The target was a DUF3783 domain-containing protein from Bacillota.

Target sequence: MQQKSTQKILLFSVAAQKVEKIKALCKNLGISVQQVEKSDYGQKLGAIAGITGFKKDGSRYSGADFPAELLVFSGINSSQMDIFLAEYKKAGIEPIGCKAVVTPDNVFWSADKLFREIFREHLFMNR

Starting minibinder: DPEREHYDGLNAKLLAQFARRVRRRLRRESRHPEEVRRYFGEYKAHVARRRPGVFRAYLRLLAAQ

Predicted starting complex, target first:
Amino acid sequence: MQQKSTQKILLFSVAAQKVEKIKALCKNLGISVQQVEKSDYGQKLGAIAGITGFKKDGSRYSGADFPAELLVFSGINSSQMDIFLAEYKKAGIEPIGCKAVVTPDNVFWSADKLFREIFREHLFMNR
Amino acid sequence: DPEREHYDGLNAKLLAQFARRVRRRLRRESRHPEEVRRYFGEYKAHVARRRPGVFRAYLRLLAAQ
């Protein structure tokens, strides 16, 4: 329970320079930023986020990288999300279109499953 | 259920952000604005069916503006 209140952002398929800009932003906000390695894209979101009770299995993801950036909030409360989104816009960092929240419904999903669900919806709008 | 309301509220904020981006794109680029509005309407209908709590929280955000 206490670990779900730790404010963390997971970044997938985001270039290192952009990750560093996001880390600099989040340092002042008390938000931990984790760049997720592609080899972990098949792991459960709960395991990637380090939520108590979740553990990575021994597998390594060997599929393609995500064709778009993904940002996932874990343990973020409502006021901190508002602050992060406002500060992100003020910092002038290029937007990340695919965003999600770790929830009890998706915490057991792999990151690649989560991305496919979100990206399909965003492709719908990018035709 | 307070936990469910919490997550529904967070997801509603992401939906609102996405909706603003869609509206901006409609204004800027659409060759067929009716088609883009229909696609976004279908997306909102999808959210309403699969995540009704998220959609209700989204409507509350809109009403508060």
């Amino acid at each position: 329970m206490q670990q779900k209140s730790t404010q963390k952002i997971l970044l997938f398929s985001v270039a290192a320079q952009k990750v560093e800009k996001i880390k600099a932003l989040c340092k002042n906000l008390g938000i931990s930023v984790q760049q997720v390695e592609k080899s972990d894209y098949g792991q459960k979101l709960g395991a990637i986020a380090g939520i108590t009770g979740f553990k990575k299995d021994g597998s390594r993801y060997s599929g393609a990288d995500f064709p778009a950036e993904l940002l996932v909030f874990s343990g973020i409360n409502s006021s901190q999300m508002d602050i992060f989104l406002a500060e992100y816009k003020k910092a002038g960092i290029e937007p990340i279109g695919c965003k999600a929240v770790v929830t009890p419904d998706n915490v057991f999903w792999s990151a690649d499953k989560l991305f496919r669900e979100i990206f399909r919806e965003h492709l719908f709008m990018n035709r | 259920d307070p936990e469910r309301e919490h997550y529904d509220g967070l997801n509603a904020k992401l939906l609102a952000q996405f909706a603003r981006r869609v509206r901006r794109r409609l204004r800027r680029e659409s060759r067929h604005p009716e088609e883009v509005r229909r696609y976004f309407g279908e997306y909102k209908a999808h959210v309403a069916r699969r995540r009704p709590g998220v959609f209700r929280a989204y409507l509350r955000l809109l009403a508060a503006q």

All structures and binding effects described here were computed, and none was measured.

The first variant, R25W in the binder's first helix, had far lower predicted affinity than the starting design. R25 had donated a hydrogen bond to the backbone of target M125, and with tryptophan there the model could not place the binder reliably. A rigid indole probably could not reproduce arginine's long, polar reach toward the target's C-terminal tail.

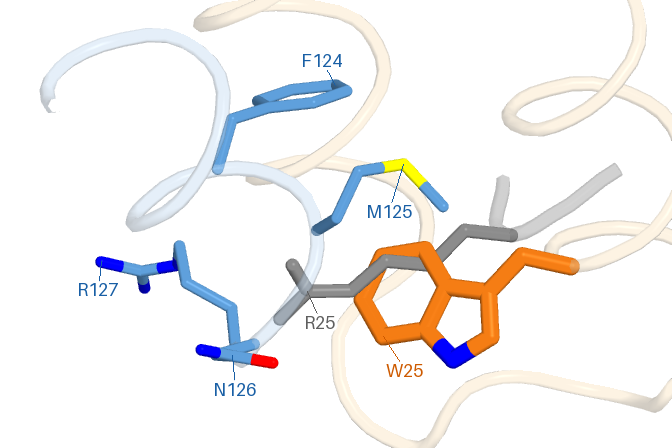
R25W beside target F124, M125, N126 and R127, with the old side chain gray, the new one orange and target residues blue. The close-ups each come from a single predicted structure, whose polar contacts are dashed; some don't hold up in repeat predictions, and the text doesn't count them.

K13G and Q17V, made together in helix 1, left the binder much less likely to bind, by the model. K13 had formed a salt bridge with target D82, hydrogen-bonded to S78 and lain against M81, while Q17 had hydrogen-bonded to target K99. No dependable complex emerged. Both polar groups were gone, and glycine tends to weaken a helix, but the blame could not be divided.

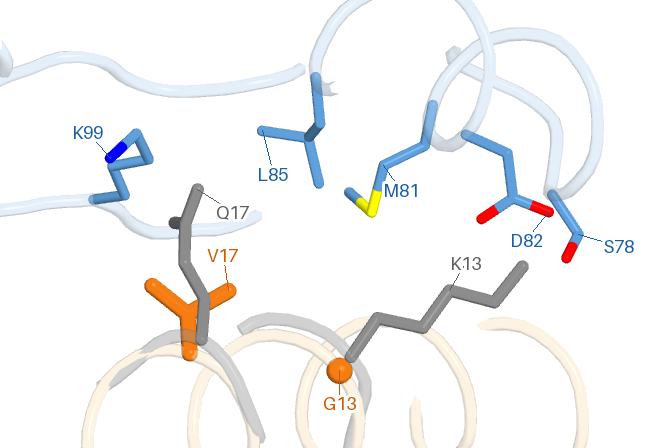
K13G and Q17V laid onto the earlier design's pose, with target S78, M81, D82, L85 and K99.

Y7Q, near the start of helix 1, was inferior by the score. The tyrosine had covered target V101, T103 and P104, whereas glutamine reached only T103 and P104. Binder N11 picked up contact with target V101, but K13 lost its hydrogen bond to the target's S78 backbone and Y39 left target F124. A broad ring seemed the better partner for this patch.

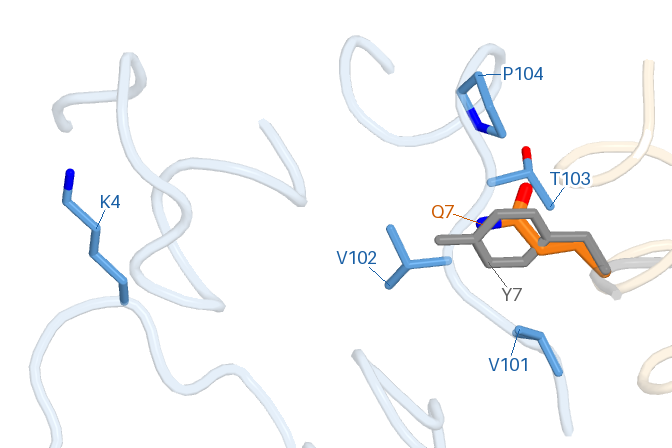
Y7Q with target V101, V102, T103 and P104.

Predicted affinity was far lower with L10F and N11H in helix 1. L10 had nestled against target S78, M81 and V101, and N11 had only grazed V101 and T103. The variant had no trustworthy placement, so crowding by the larger side chains remained a guess. The starting design was still the current lead.

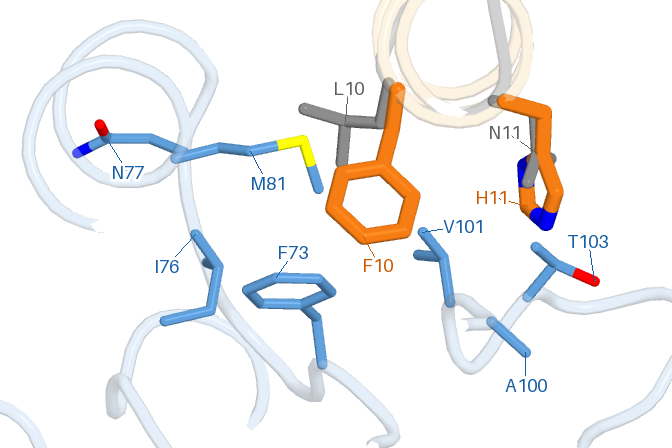
L10F and N11H laid onto the earlier design's pose, near target F73, I76, N77, M81, V101 and T103.

N11T in helix 1 with Y39R in helix 2 raised predicted affinity, and this variant became the current lead. T11 merely brushed target V101, and R39 traded the tyrosine's packing against target F124 for glancing contact with M125 and R127. The gains lay further along helix 2, where binder Y43 met target M125, H46 met target F124, and R50 formed a salt bridge with target E117. That helix may have settled more favorably, though neither mutation was tested alone.

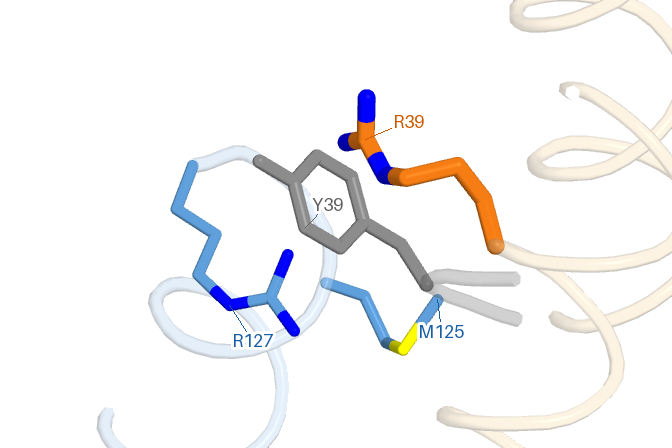
Y39R with target M125 and R127, the old binder laid onto the new pose.

H46Y in helix 2 left predicted affinity essentially unchanged and was not kept. Histidine had hydrogen-bonded to target E121 and rested on F124, while tyrosine lay against both without the hydrogen bond. Binder R51 replaced R50 as the salt-bridge partner of target E121, and L14 gained contact with target L85. The exchanges apparently balanced out.

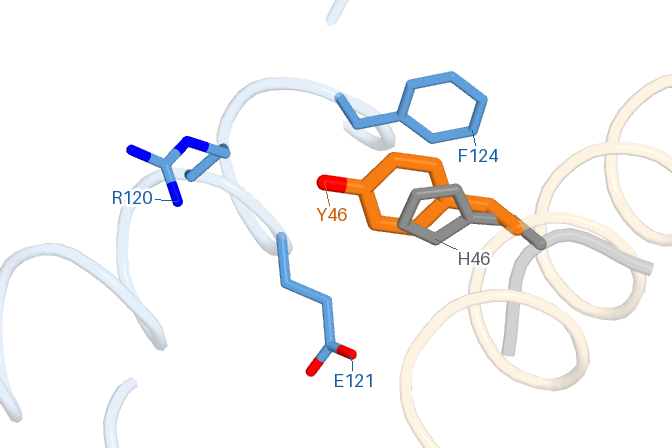
H46Y with target R120, E121 and F124.

By the score, Y7L was far inferior to the current lead. Leucine still touched target T103 and P104, as tyrosine had. Elsewhere, however, binder K13 and R25 lost their hydrogen bonds to the backbone of target S78 and M125, respectively, and R50 lost its salt bridge to target E121. Taken with Y7Q, this suggested that neither polarity nor hydrophobicity alone could replace the aromatic ring, a common partner for proline.

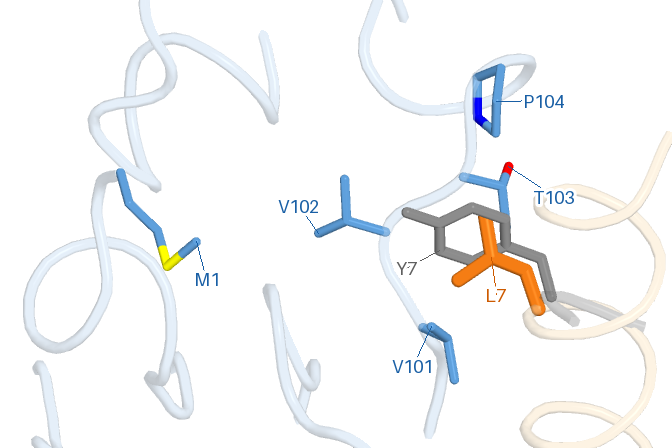
Y7L with target M1, V101, V102, T103 and P104.

With T11W and F18I in helix 1, the binder was about as likely to bind, by the model, and the current lead stood. Tryptophan reached target A100, V101 and I118, where threonine had hardly made contact. Isoleucine kept the phenylalanine's contact with target M125 but gave up H122. Binder L14 also left target M81, and the salt bridge from R50 to target E121 disappeared. There was evidently room at position 11, though gains and losses may have cancelled.

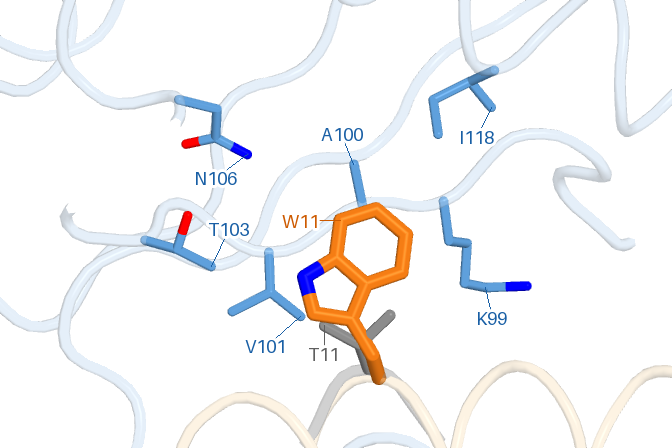
T11W with target K99, A100, V101, T103, N106 and I118.

Y43K in helix 2 was superior by the score and was carried forward. Tyrosine had simply leaned on target M125. Lysine preserved that contact and added hydrogen bonds to the backbone of M125 and R127. Binder F18 and R25 also engaged target N126, although R50 lost target E117. Lysine plausibly suited the tail because its aliphatic stem could lie along methionine while its amine reached exposed backbone oxygens.

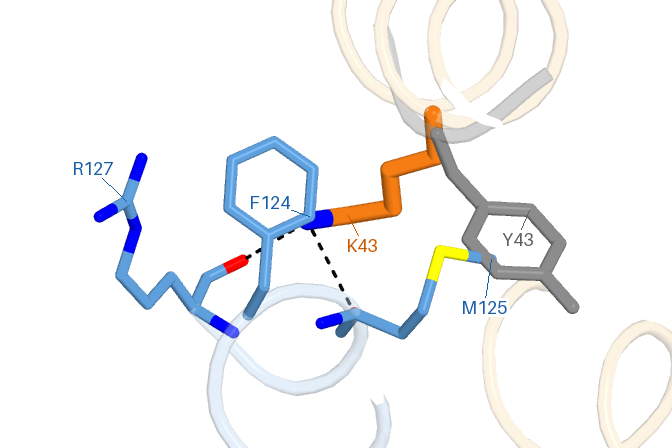
Y43K with target F124, M125 and R127.

R4Y, at the beginning of helix 1, sharply lowered predicted affinity. Arginine had formed a salt bridge with target D105, and tyrosine found no consistent partner. The binder shifted, with H46 losing its packing and R50 its salt bridge at target E121. The charge pair at position 4 probably helped hold the whole binder in register.

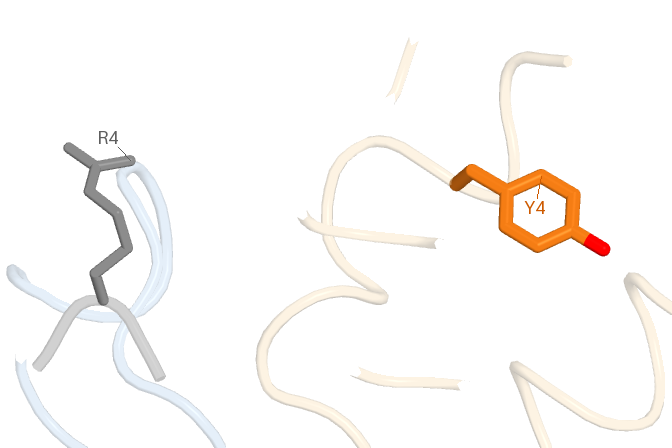
R4Y with the old binder laid onto the new pose and no target residue near enough to draw.

The pairing of F18K and H46Y was more likely to bind, by the model, and became the current lead. F18 had lain against target H122, M125 and N126, whereas lysine hydrogen-bonded to H122 and the G97 backbone. Y46 kept the histidine's packing against target E121 and F124 without its hydrogen bond, and binder R51 again took over the E121 salt bridge from R50. Since H46Y had been neutral earlier, the lysine's polar contacts were a plausible explanation, but the background had changed and F18K was never isolated.

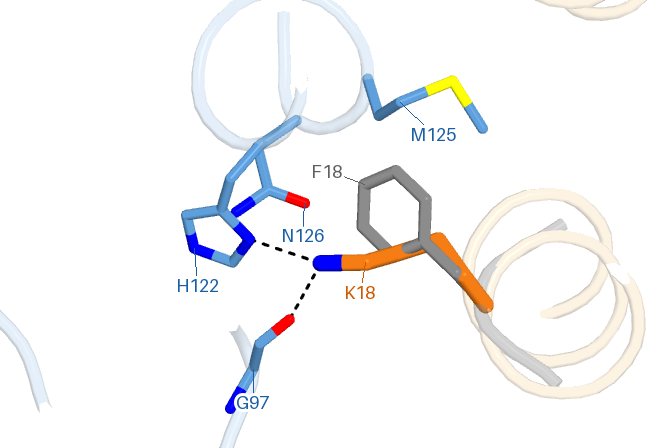
F18K with target G97, H122, M125 and N126.

R25T with R39K gave much lower predicted affinity. In the current lead, R25 hydrogen-bonded to the backbone of target M125, N126 and R127, and R39 to that of R127. Threonine made no lasting contact, and K39 only rested against target M125. The binder moved, pulling L14 off target M81 and L85 and breaking the bond from K18 to target G97. Losing the arginines' hold on the tail likely loosened the rest.

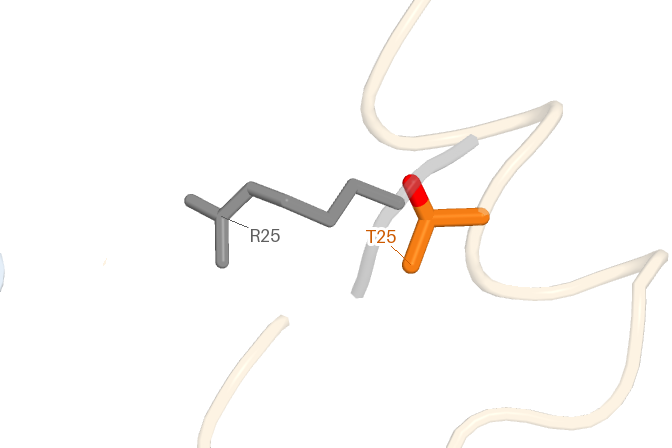
R25T with the old binder laid onto the new pose and no target residue within drawing range.

R25L on its own was far inferior by the score. Leucine's side chain could not hydrogen-bond to the tail and found no other stable contact. Binder R39 lost the target's R127 backbone, and L14 again left target M81 and L85. With the tryptophan and threonine variants, this pointed to a need for a long, flexible hydrogen-bond donor at position 25.

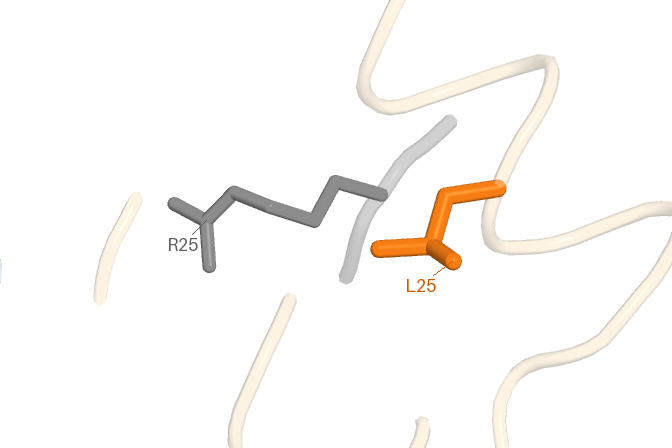
R25L, shown without target residues, with the old binder laid onto the new pose.

Combining L10F and L14E made binding much less likely, by the model. L14 had sat among target F73, M81, L85, K99 and A100, next to L10 on target S78, M81 and V101. No reliable bound arrangement was found. Burying a carboxylate in that largely hydrophobic site would be expected to be costly, although L10F may have contributed too.

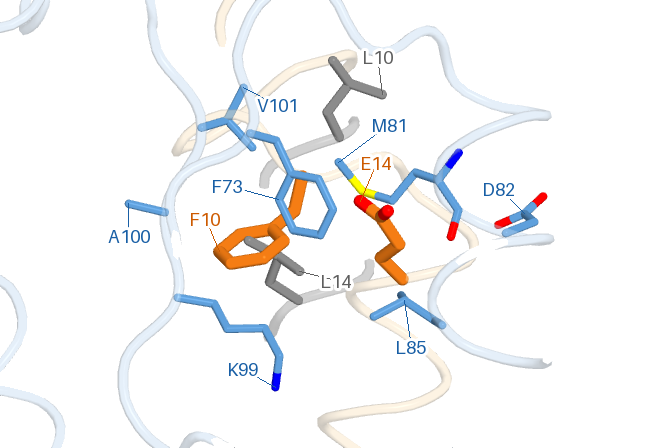
L14E and L10F laid onto the earlier design's pose, with target F73, M81, L85, K99, A100 and V101.

For Y7Q together with R51I, in the loop after helix 2, predicted affinity was far lower. Glutamine held target T103 but lost P104, and isoleucine only skimmed target E121, where arginine had packed and formed a salt bridge. Some new packing appeared along helix 1, but Q17 lost its hydrogen bond to target K99, R25 its bond to the target's M125 backbone, and R21 its contact with target P95. The result fitted the earlier position 7 variants, leaving the share of R51I unknown.

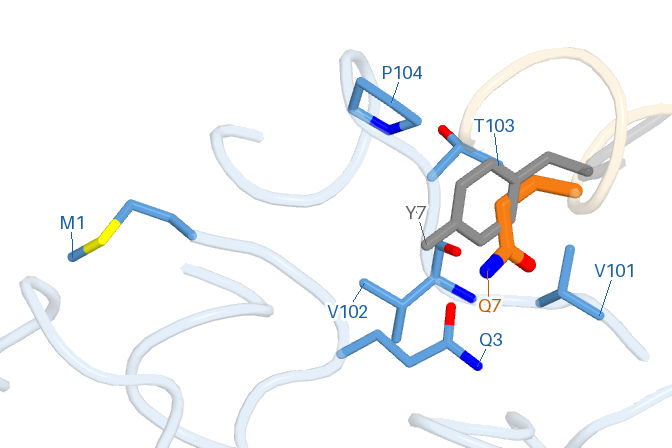
Y7Q with target M1, Q3, V101, V102, T103 and P104.

The variant carrying Q17W and R39Y was far inferior by the score. Tryptophan exchanged the hydrogen bond to target K99 for packing against L85. Y39 kept a hydrogen bond to the target's R127 backbone, lay against that residue and added a bond to the M125 backbone. Meanwhile binder L14 lost target L85, and V22 and R25 lost their contacts with target M125. The new rings may have displaced more useful interactions, though their effects could not be separated.

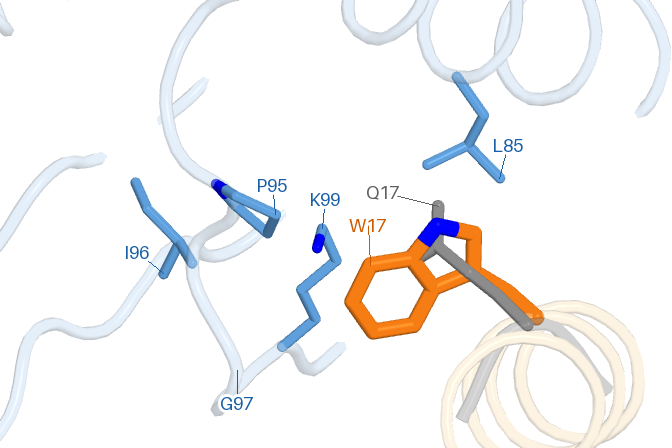
Q17W with target L85, P95, I96, G97 and K99.

T11F made no appreciable difference to predicted affinity, so threonine stayed. Phenylalanine settled against target A100 and V101, where threonine had scarcely reached V101. Binder Y7 gained target V101 and K18 gained target M125, while K13 slipped off target M81. As in the tryptophan variant, filling this space brought no evident net benefit.

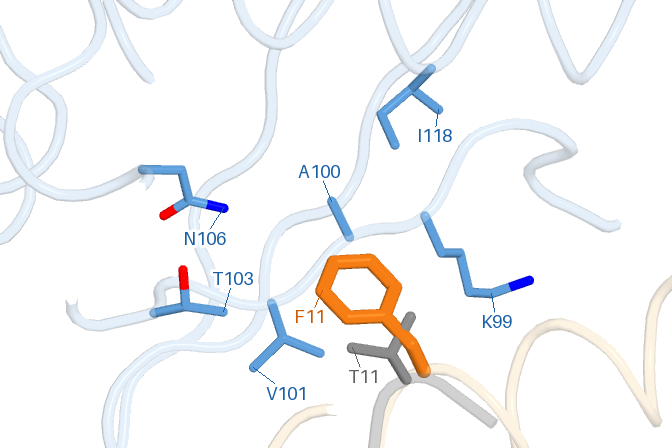
T11F with target K99, A100, V101, T103, N106 and I118.

L10F with V22I, both in helix 1, was less likely to bind, by the model. Phenylalanine retained the leucine's contacts with target S78, M81 and V101 and added N77, while isoleucine sat on target M125 as valine had. Binder K43 regained a hydrogen bond to the target's M125 backbone, but R25 lost its bond to the R127 backbone and K13 left target M81. These small changes did not clearly explain the decline.

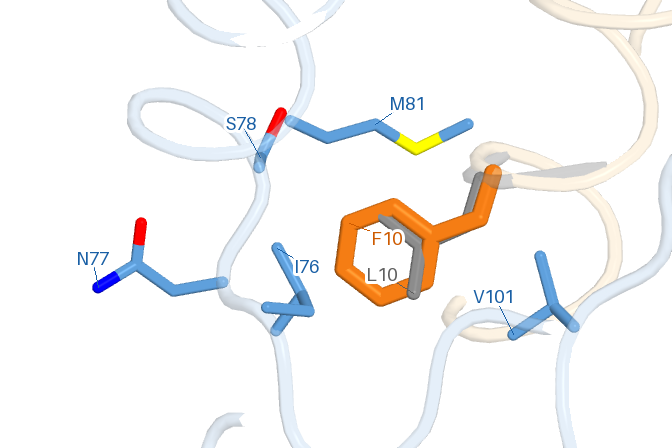
L10F with target I76, N77, S78, M81 and V101.

The best design overall carried N11T, F18K, Y39R, Y43K and H46Y. Its predicted affinity was far higher than that of the start, and its interface was modelled with confidence.

Final sequence: DPEREHYDGLTAKLLAQKARRVRRRLRRESRHPEEVRRRFGEKKAYVARRRPGVFRAYLRLLAAQ

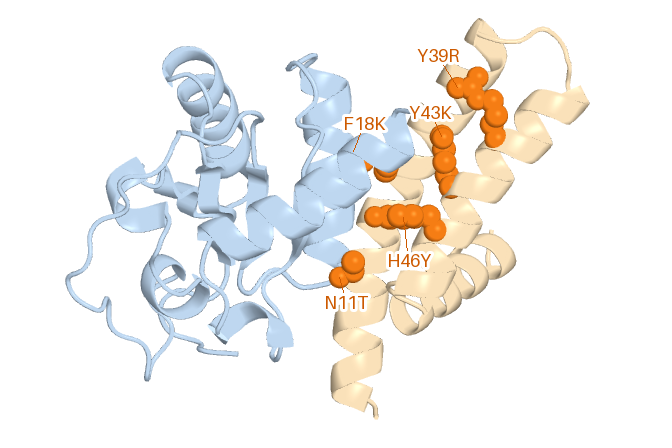
The whole final complex, with the target pale blue, the binder pale orange and side chains that differ from the start as orange spheres.

The predictions favored a binder whose first helix carried much of the interface. Its N-terminal end called for arginine at position 4 opposite target D105 and tyrosine at 7 over target T103 and P104. Leucines at 10 and 14 covered the hydrophobic surface around target F73, M81, L85 and V101. Beside them, binder K13 paired with target D82 and S78, and Q17 with target K99, although positions 10, 13, 14 and 17 were only ever changed in double mutations.

Toward the target's C-terminus, the model preferred long, positively charged hydrogen-bond donors. The clearest cases were R25 and K43, directed at the backbone of the target's tail. Paired mutations also supported R39 there, and K18 between target G97 and H122. Position 11 tolerated small or aromatic side chains, and position 46 took histidine or tyrosine against target E121 and F124.

The predictions argued against replacing binder R4, Y7 or R25 and, less directly, against phenylalanine at 10, an acid at 14 or removing the polar groups at 13 and 17. Extra aromatic packing did not by itself raise predicted affinity, whereas hydrogen bonding to the target's tail was worth preserving.